# Mutating an antibody against a Rotaria kinesin light chain

The target, kinesin light chain from Rotaria: MGDYSKSLEFYEKSIKIKETSLPPNHPNLAISYGNIGQVYDNMGNYSKALSFLEKALAIQQKTLLPSHPHIKETMRRINNVKKV

The starting antibody Fv, numbered sequentially along each chain: VH: QVQLTESGPGLVAPSQSLSITCTVSGFSLTRNMVHWVRQPPGKGLEWLVVINGDDDTDYNSALKSRLSISKDNSKSQVFLKMNSLQTDDTAMYYCARGFYMAYWGQGTTLTVSS VL: DIELTQSPATLSVTPGDSVSLSCRASQSVGSKLHWYQQKSHESPRLLIKYASESVSGIPSRFSGSGSGTDFTLSINSVETEDFGMYFCQQSGNFPYTFGGGTKLEIK

Co-folded model of the target and the binder:
């Protein structure tokens, strides 16, 4: 819980800055959403985990080929969370 | 095997408070989500609240001011409290697990009456 | 809040008929729509998850389709044990909501 709290604060600040300074489908934003989604999953906040992982996937599906390794990994993470 | 079992007071007077318990087995509350859902007699299902593995919560918008959810992970228990009960709070109260609710308790009836 | 509108409110059928039950959402829920059956004096029973995904132990005559705002539960060759209430539920946005239900009656 404590280790994830510090990581969460870092990712939340980073995402807020990126959301205000980058275009809505920027690849760096997808990376940030994927990372914070994983932190929420590790913490056991499945509602937020799924929400952020899906934001990452939405960007990746607009900007990457369907077979891209990042899409495959994000889908794997989403499927693990959805089973809860 | 996964089980959820609700228990509560059965009959409560108007203006009083409800406290009901969902006792779970076969899974950990730190790695699962639990919901409360109610059903007035002869009517549909109304979602009330969820508690995540990390204790984060989301509430029915209309009932948020009267509801609270908590849990005790070591006792495998989830608690629902509802204040200022009225006769239209009369319902069957269920707990259920997951994003899609594949597991439900049998329910506990609450009657709010003078 | 996302409103789910189920139609028809009541559906009377003869065993062996195939039927479709409708659920419409007031805004998109993607595929985060689940279907439940509830018989008298019983807890709800999950039939279909995530719009169209099968659930272990549920007869194959039950299937789901749709995405976004329009969803359908189909029952191929209704059996007498299928009598009861059917509810849709969305998990796309908080608060989660249920539809008002469709009552399936055996004619």
């Amino acid at each position: 819980m404590g280790d994830y709290s510090k990581s969460l604060e870092f990712y939340e600040k980073s995402i807020k800055i990126k959301e205000t300074s980058l275009p809505p489908n920027h690849p760096n934003l997808a990376i940030s959403y994927g990372n914070i989604g994983q932190v929420y999953d590790n913490m056991g906040n499945y509602s937020k985990a799924l929400s952020f992982l899906e934001k990452a996937l939405a960007i990746q599906q607009k900007t990457l080929l369907p077979s891209h390794p990042h899409i495959k990994e994000t889908m794997r993470r989403i499927n693990n969370v959805k089973k809860v | 095997q996964v089980q959820l079992t609700e228990s509560g007071p059965g009959l409560v007077a108007p203006s009083q408070s409800l406290s009901i318990t969902c006792t779970v087995s076969g899974f950990s509350l730190t790695r699962n989500m639990v919901h409360w859902v109610r059903q007035p007699p002869g009517k549909g299902l109304e979602w009330l609240v969820v508690i995540n593995g990390d204790d984060d919560t989301d509430y029915n918008s209309a009932l948020k001011s009267r509801l609270s959810i908590s849990k005790d992970n070591s006792k495998s228990q989830v608690f629902l409290k509802m204040n200022s009960l009225q006769t239209d709070d009369t319902a069957m109260y269920y707990c259920a697990r997951g994003f899609y609710m594949a597991y439900w308790g049998q329910g506990t009836t609450l009657t709010v009456s003078s | 809040d996302i409103e789910l509108t189920q139609s028809p409110a009541t559906l009377s059928v003869t065993p062996g008929d195939s039927v479709s039950l409708s659920c419409r959402a007031s805004q998109s829920v993607g595929s985060k729509l689940h279907w439940y059956q509830q018989k008298s004096h019983e807890s709800p029973r999950l039939l279909i998850k995530y719009a169209s995904e099968s659930v272990s132990g549920i007869p194959s005559r039950f299937s789901g389709s749709g995405s976004g705002t329009d969803f359908t539960l189909s029952i191929n060759s209704v059996e007498t044990e299928d009598f009861g209430m059917y509810f849709c539920q969305q998990s796309g946005n908080f608060p989660y909501t249920f539809g008002g239900g469709t009552k399936l009656e055996i004619k």

All structures here are predictions, and every outcome comes from comparing computed interfaces rather than from measurement.

## Step 1: light F94W

With light F94W, the modelled interface deteriorates sharply. Light Phe94, in CDR-L3, rests against target Ser47, but the tryptophan variant yields no reliable binding arrangement. The larger double ring may not fit where the phenyl ring does. The starting sequence remains the working design.

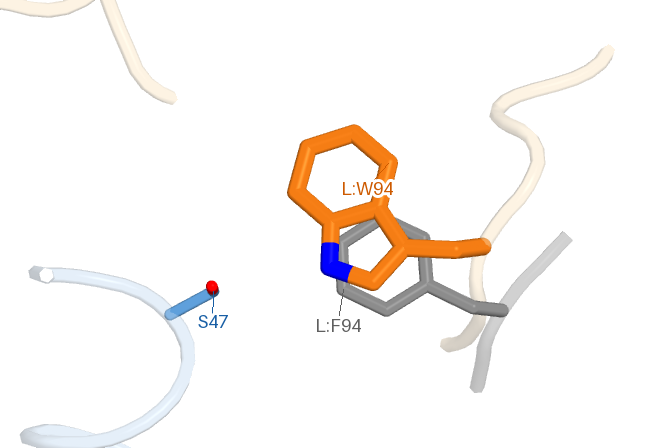
Light F94W near target Ser47, with the old side chain in gray, the new one in orange and target residues in blue. Here and below, any dashes link polar atoms that lie close in one sampled model; the text counts only contacts that most of the models share.

## Step 2: heavy M33L

Heavy M33L also makes the modelled interface much worse. Heavy Met33, in CDR-H1, lies against target Tyr46 and Val84, and with leucine there the complex cannot be placed with confidence. Both side chains are hydrophobic, so shape is the likely issue: methionine is slender and flexible, while leucine is shorter and branched. Methionine stays.

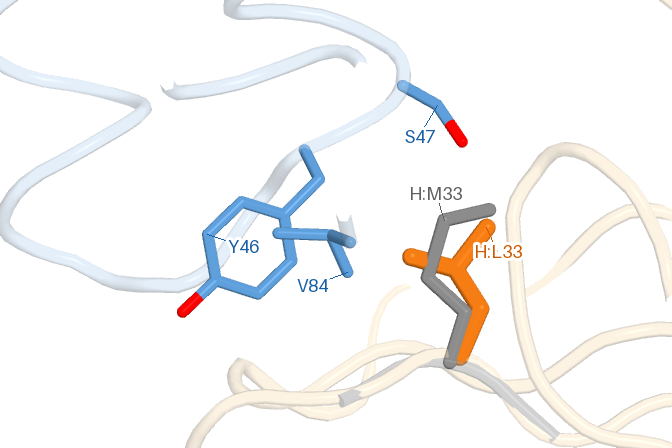
Heavy M33L laid onto the earlier design's pose, with target Tyr46, Ser47 and Val84.

## Step 3: light Y50N

A large deterioration of the modelled interface follows light Y50N. In CDR-L2, light Tyr50 leans on target Lys82 and hydrogen-bonds to its backbone. The asparagine variant has no dependable docked structure. Asparagine can form hydrogen bonds, but it probably lacks the reach and broad surface of an aromatic ring. The mutation is dropped.

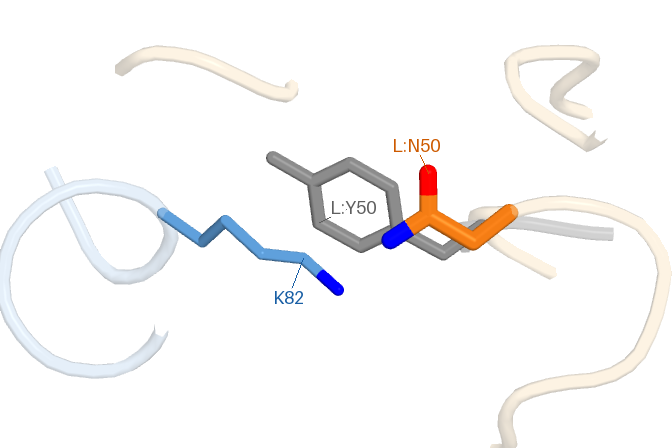
Light Y50N superimposed on the earlier design's pose, beside target Lys82.

## Step 4: heavy R31K

Heavy R31K keeps the positive charge, yet the modelled interface deteriorates badly. Heavy Arg31, in CDR-H1, forms a salt bridge with target Asp41 and hydrogen-bonds to the backbones of target Asp41 and Asn42. It also lies against target Tyr46, bonding to it through both side chain and backbone.

With lysine, the prediction settles on no trustworthy arrangement. A single amino group cannot reproduce all the bonds of arginine's flat guanidinium group, and this particular design may depend on them. Arginine is retained.

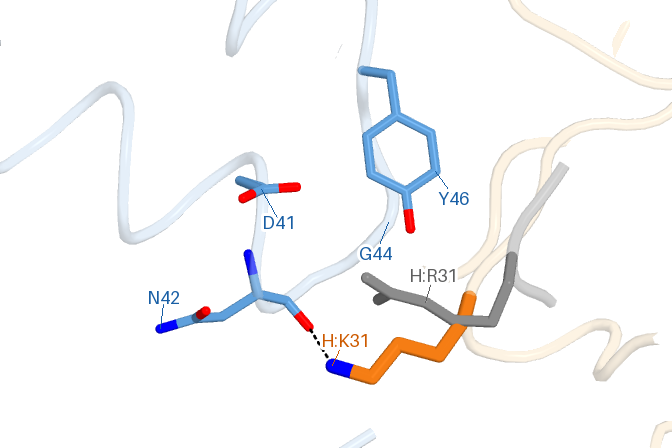
Heavy R31K with target Asp41, Asn42, Gly44 and Tyr46.

## Step 5: light Y50W

The modelled interface improves with light Y50W. Tryptophan keeps the contact with target Lys82 and also reaches target Leu50, although tyrosine's hydrogen bond to the Lys82 backbone is absent from this prediction.

The wider ring plausibly covers more nonpolar surface, spanning the leucine and the hydrocarbon stem of the lysine. Taken with the asparagine result, this suggests that the position rewards aromatic area. Light Y50W enters the working design.

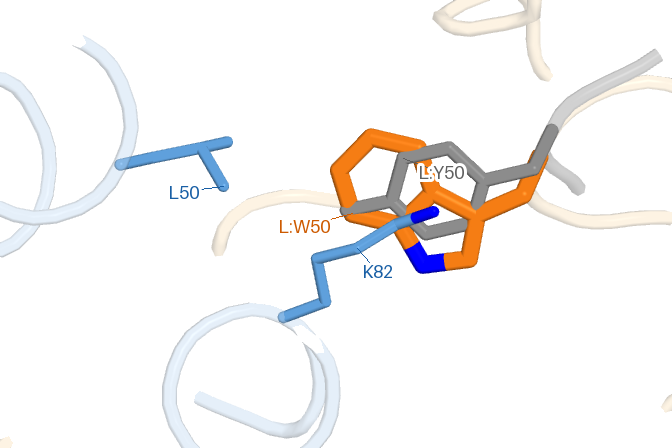
Light Y50W with target Leu50 and Lys82.

## Step 6: heavy N52E

Heavy N52E improves the modelled interface by a wide margin. In the working design, heavy Asn52 of CDR-H2 touches target Asn45 and hydrogen-bonds to the backbone of target Tyr46 and the side chain of target Ser47. Glutamate preserves all this and adds a bond to the Ser47 backbone, one that asparagine also made in the starting design. Nearby, heavy Asp56 stops pressing against target Asn45.

These target residues sit where a loop enters a helix. Backbone NH groups are exposed at the start of a helix and suit a negatively charged acceptor, which may explain why so modest a change in contacts matters so much. The working design now carries light Y50W + heavy N52E.

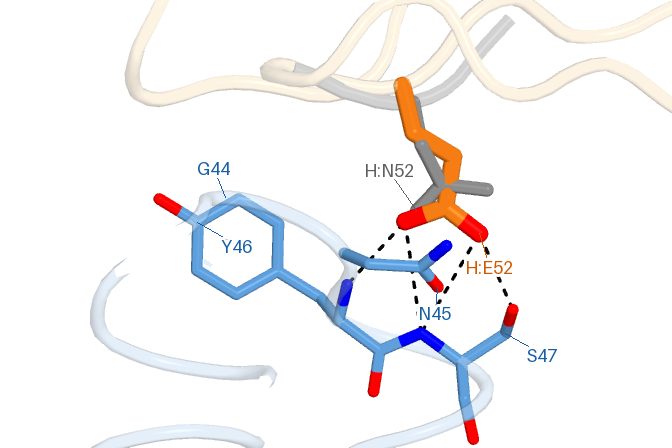
Heavy N52E with target Gly44, Asn45, Tyr46 and Ser47.

## Step 7: light K32Y

Under light K32Y, the modelled interface deteriorates severely. Light Lys32, in CDR-L1, touches target Leu50 and forms a salt bridge with target Glu54. Tyrosine still meets both, but offers the glutamate only a neutral hydrogen bond, and light Trp50 loses its contact with target Leu50. The missing charge probably hurts, and the added ring may also crowd the tryptophan. Lysine stays.

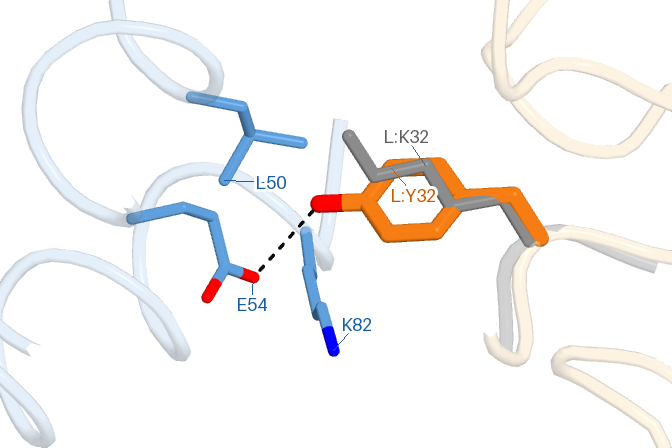
Light K32Y with target Leu50, Glu54 and Lys82.

## Step 8: heavy D56L

Heavy D56L leaves the modelled interface far worse off. Heavy Asp56, in CDR-H2, hydrogen-bonds to target Asn45 and pairs with the positive charge of target Lys48. Leucine has a similar outline but can do neither, and merely rests against Asn45. This polar patch appears to need a polar partner, so the working design keeps aspartate.

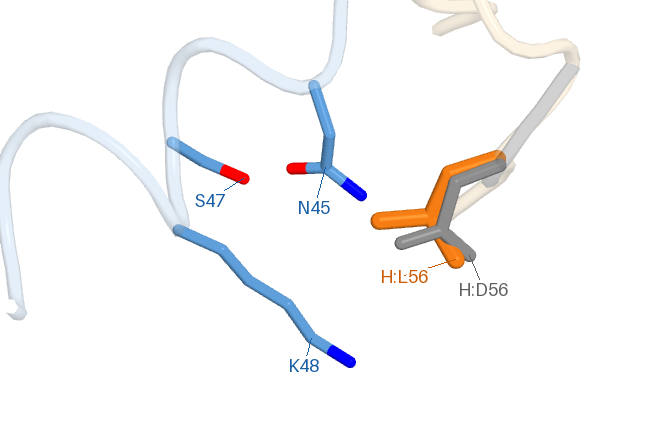
Heavy D56L with target Asn45, Ser47 and Lys48.

## Step 9: heavy G53V

The modelled interface deteriorates steeply with heavy G53V. Heavy Gly53, in CDR-H2, makes a backbone-to-backbone hydrogen bond with target Gly44. Valine keeps that bond and adds contact with target Gly44 and Tyr46.

Meanwhile, heavy Arg31 loses its salt bridge to target Asp41 and its bonds to the Asp41 and Asn42 backbones. A side chain in this tight space seems to disturb its neighbours more than its own contacts can repay. The mutation is set aside.

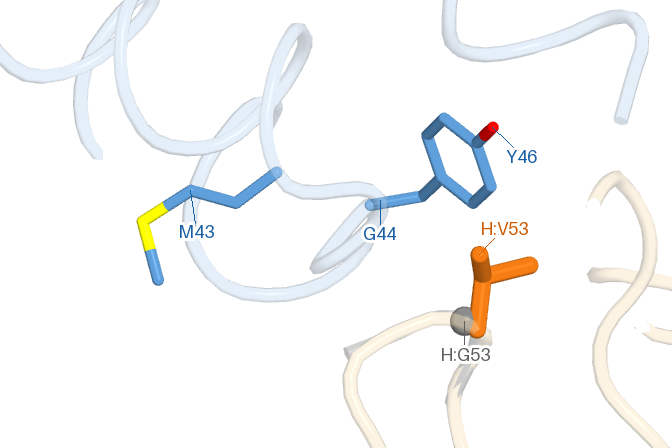
Heavy G53V with target Met43, Gly44 and Tyr46.

## Step 10: heavy D54F

Heavy D54F brings another large deterioration of the modelled interface. Heavy Asp54, also in CDR-H2, nestles against target Met43, Gly44 and Asn45, with a backbone hydrogen bond to Gly44 and a side-chain bond to Asn45.

Phenylalanine touches target Tyr4 and Met43 instead and makes neither bond. Heavy Arg31 also loses its salt bridge with target Asp41 and its packing against target Tyr46. The bulky ring apparently unsettles a closely fitted polar network, and aspartate remains.

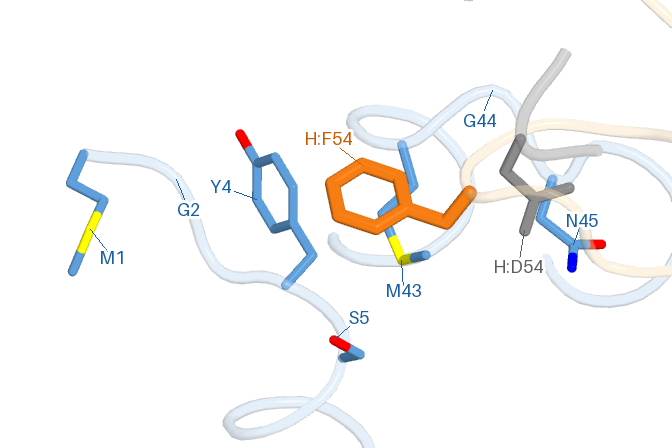
Heavy D54F with target residues including Tyr4, Met43, Gly44 and Asn45.

## Step 11: heavy F99K

After heavy F99K, the modelled interface is much poorer. Heavy Phe99, in CDR-H3, sits among target Tyr46, Ser47, Leu50 and Val81, while its backbone bonds to that of target Val84. Lysine keeps only the backbone bond and the Leu50 contact. A thin, charged chain is probably a poor filler for this largely hydrophobic hollow, so phenylalanine is kept.

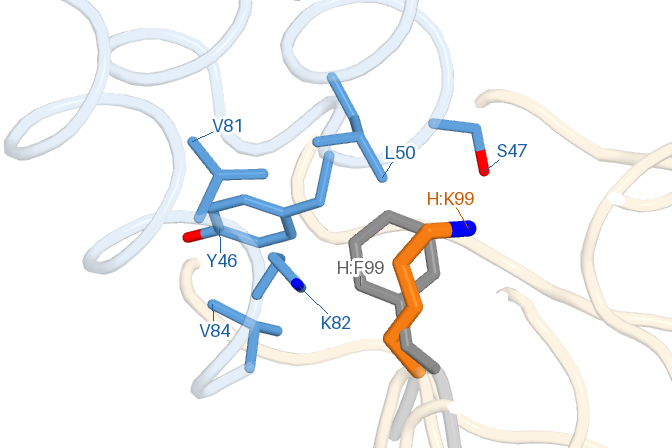
Heavy F99K with target Tyr46, Ser47, Leu50, Val81, Lys82 and Val84.

## Step 12: light Y96D

Light Y96D leaves the modelled interface essentially unchanged. Light Tyr96, in CDR-L3, only grazes target Ser47, and aspartate makes no lasting contact with the target. Elsewhere, heavy Phe99 picks up contact with target Val84. The tyrosine seems to contribute little directly, but with no gain from replacing it, the working design stands.

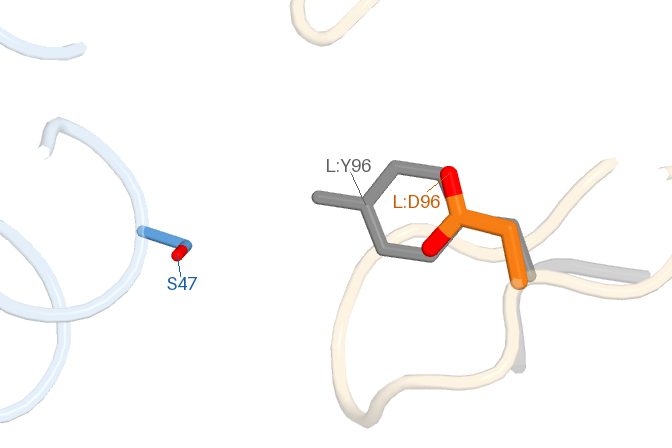
Light Y96D near target Ser47.

## Step 13: heavy G53S

With heavy G53S, the modelled interface deteriorates, though less than it did with valine. Serine retains glycine's backbone bond to target Gly44 and adds contact with target Gly44 and Tyr46. Heavy Met33 loses touch with Tyr46, while heavy Phe99 gains contact with target Val84.

Both replacements at this position add contacts of their own and cost a neighbour something. That points to a space too narrow for even a small side chain, and glycine stays.

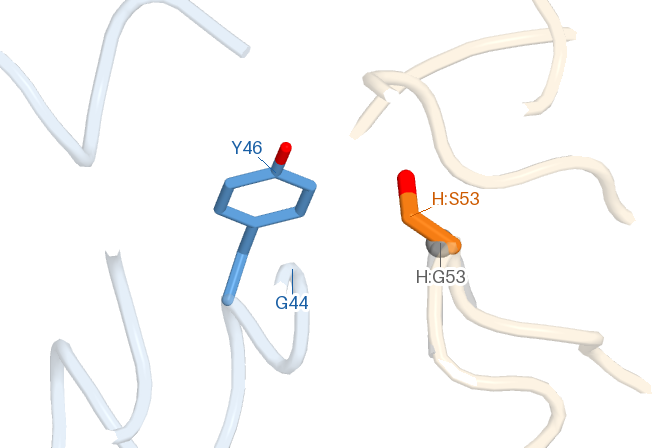
Heavy G53S with target Gly44 and Tyr46.

## Step 14: heavy R31K

Tried on the current working design, heavy R31K leaves the modelled interface about level. Lysine keeps the hydrogen bond to the target Asn42 backbone and the bond from its own backbone to target Tyr46. It gives up arginine's interactions with target Asp41 and its side-chain contacts with Tyr46. Heavy Phe99 gains contact with target Lys82 and Val84, and light Lys32 loses target Leu50.

The same mutation was very damaging in step 4. Light Y50W + heavy N52E may now anchor the complex well enough to absorb it, though the comparison cannot separate their contributions. Lysine offers no advantage and is not adopted.

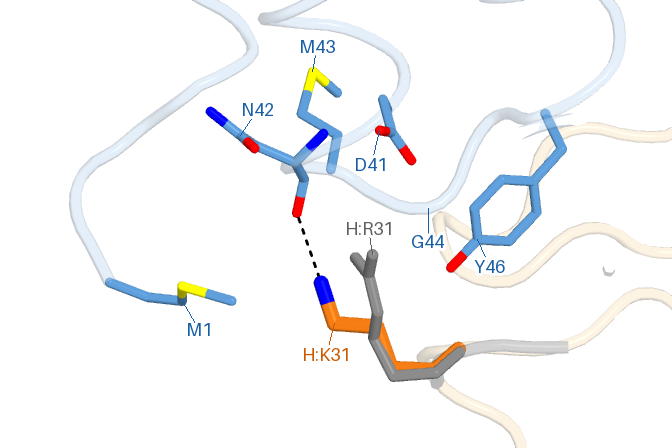
Heavy R31K with target residues including Asp41, Asn42, Gly44 and Tyr46.

## Step 15: light E53M

The modelled interface holds steady with light E53M. Light Glu53, in CDR-L2, forms a salt bridge with target Lys82, whereas methionine finds no consistent partner on the target. The bridge may be worth little because water competes for both charges, as often happens at the edge of an interface. The mutation is not carried forward.

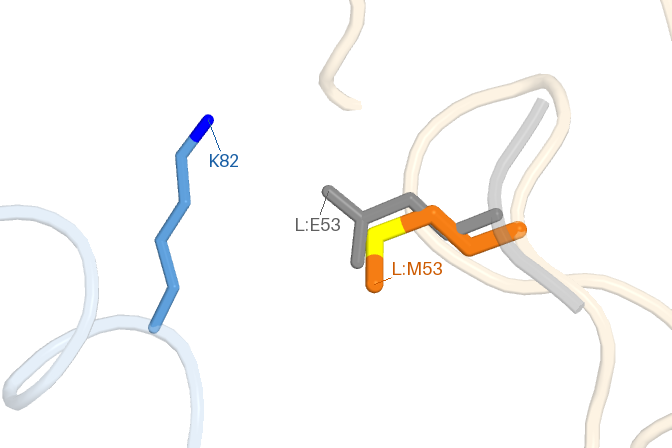
Light E53M beside target Lys82.

## Step 16: heavy G98M

Heavy G98M causes the modelled interface to deteriorate. Heavy Gly98, in CDR-H3, just brushes target Val84, and methionine makes fuller contact with both Val84 and target Tyr46.

However, heavy Phe99 loses its backbone bond to Val84, and heavy Asp54 loses its backbone bond and packing with target Gly44. The added bulk probably wedges the partners out of their close fit. The working design keeps glycine.

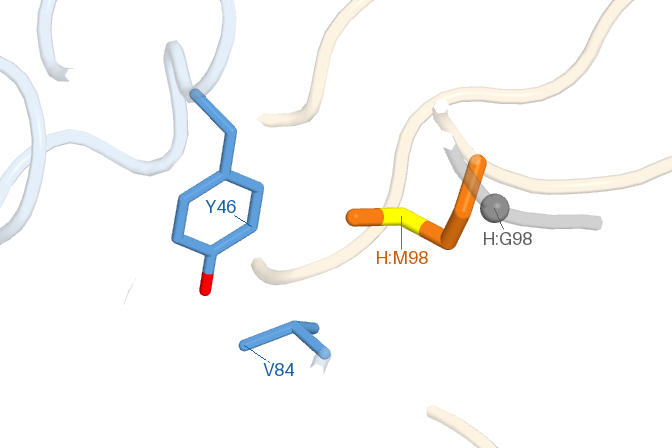
Heavy G98M with target Tyr46 and Val84.

## Step 17: heavy T30K

Heavy T30K makes no appreciable difference to the modelled interface. Threonine and lysine alike only skim target Gly44 and Tyr46 from this CDR-H1 position, which suggests that the side chain mostly faces solvent. Light Lys32 loses its contact with target Leu50, at no evident cost. Threonine remains.

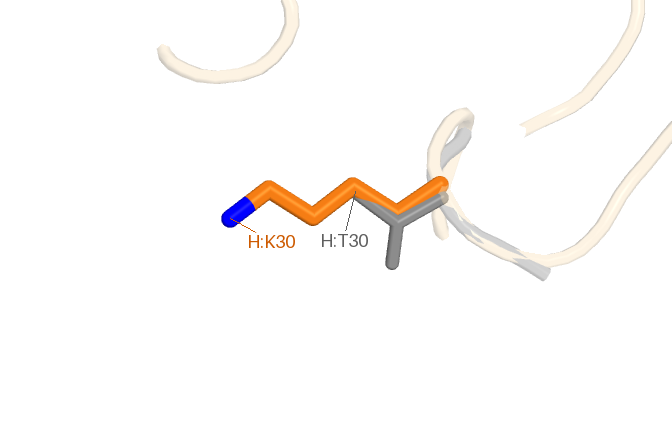
Heavy T30K, with no target residue close enough to be drawn.

## Step 18: light E53D

With light E53D, the modelled interface is again much the same. Aspartate keeps the negative charge, but the shorter side chain does not sustain the salt bridge to target Lys82. Light Lys32 also slips away from target Leu50. Like the methionine result, this suggests that the bridge is dispensable. The working design is left as it is.

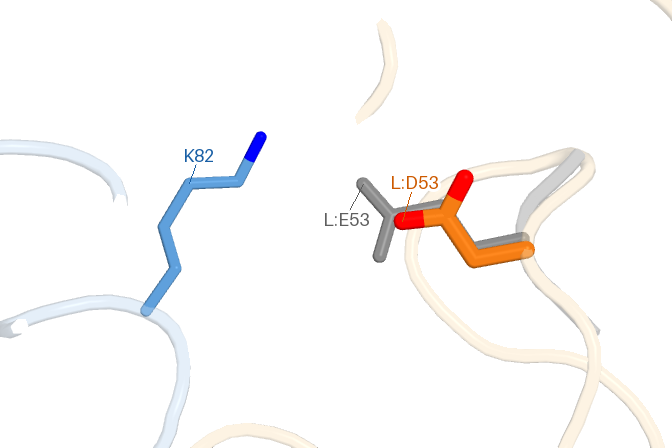
Light E53D beside target Lys82.

## The final design

The best design overall carries light Y50W + heavy N52E: VH: QVQLTESGPGLVAPSQSLSITCTVSGFSLTRNMVHWVRQPPGKGLEWLVVIEGDDDTDYNSALKSRLSISKDNSKSQVFLKMNSLQTDDTAMYYCARGFYMAYWGQGTTLTVSS VL: DIELTQSPATLSVTPGDSVSLSCRASQSVGSKLHWYQQKSHESPRLLIKWASESVSGIPSRFSGSGSGTDFTLSINSVETEDFGMYFCQQSGNFPYTFGGGTKLEIK

Its modelled interface is far better than the starting one and is predicted with confidence. In this structure, light Trp50 hydrogen-bonds to the target Lys82 backbone as well as lying against target Leu50 and Lys82. Heavy Tyr100, never mutated, bonds to the backbone of target Lys83.

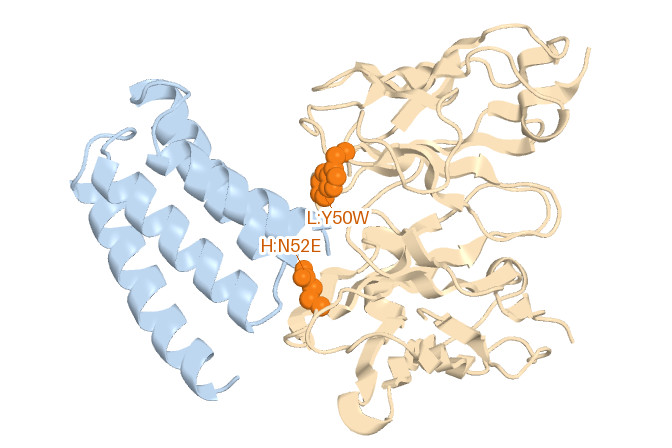
The whole final complex, with the target in pale blue, the binder in pale orange and the side chains that differ from the start as orange spheres.

## What this target wants from a binder

Along target Gly44 to Lys48, the predictions favor a close polar fit. Heavy Glu52 meets the start of the helix at target Tyr46 and Ser47, heavy Asp54 holds target Gly44 and Asn45, and heavy Asp56 joins target Asn45 and Lys48. Hydrophobic replacements for either aspartate fare badly.

Across target Tyr46, Leu50, Val81, Lys82 and Val84, they favor well-shaped nonpolar surfaces: phenylalanine at heavy 99, methionine at heavy 33 and tryptophan at light 50. Beside target Ser47, light 94 does better with phenylalanine than with the larger tryptophan.

Charges differ in their predicted value. Light Lys32 opposite target Glu54 looks important, and arginine is the safer choice at heavy 31, although lysine is tolerated in the improved design. Light 53, light 96 and heavy 30 accept the replacements tried without benefiting from them.

Finally, the predictions argue against filling the space at heavy Gly53 and Gly98. Each side chain tried there gains contacts of its own, disrupts others and leaves the modelled interface worse.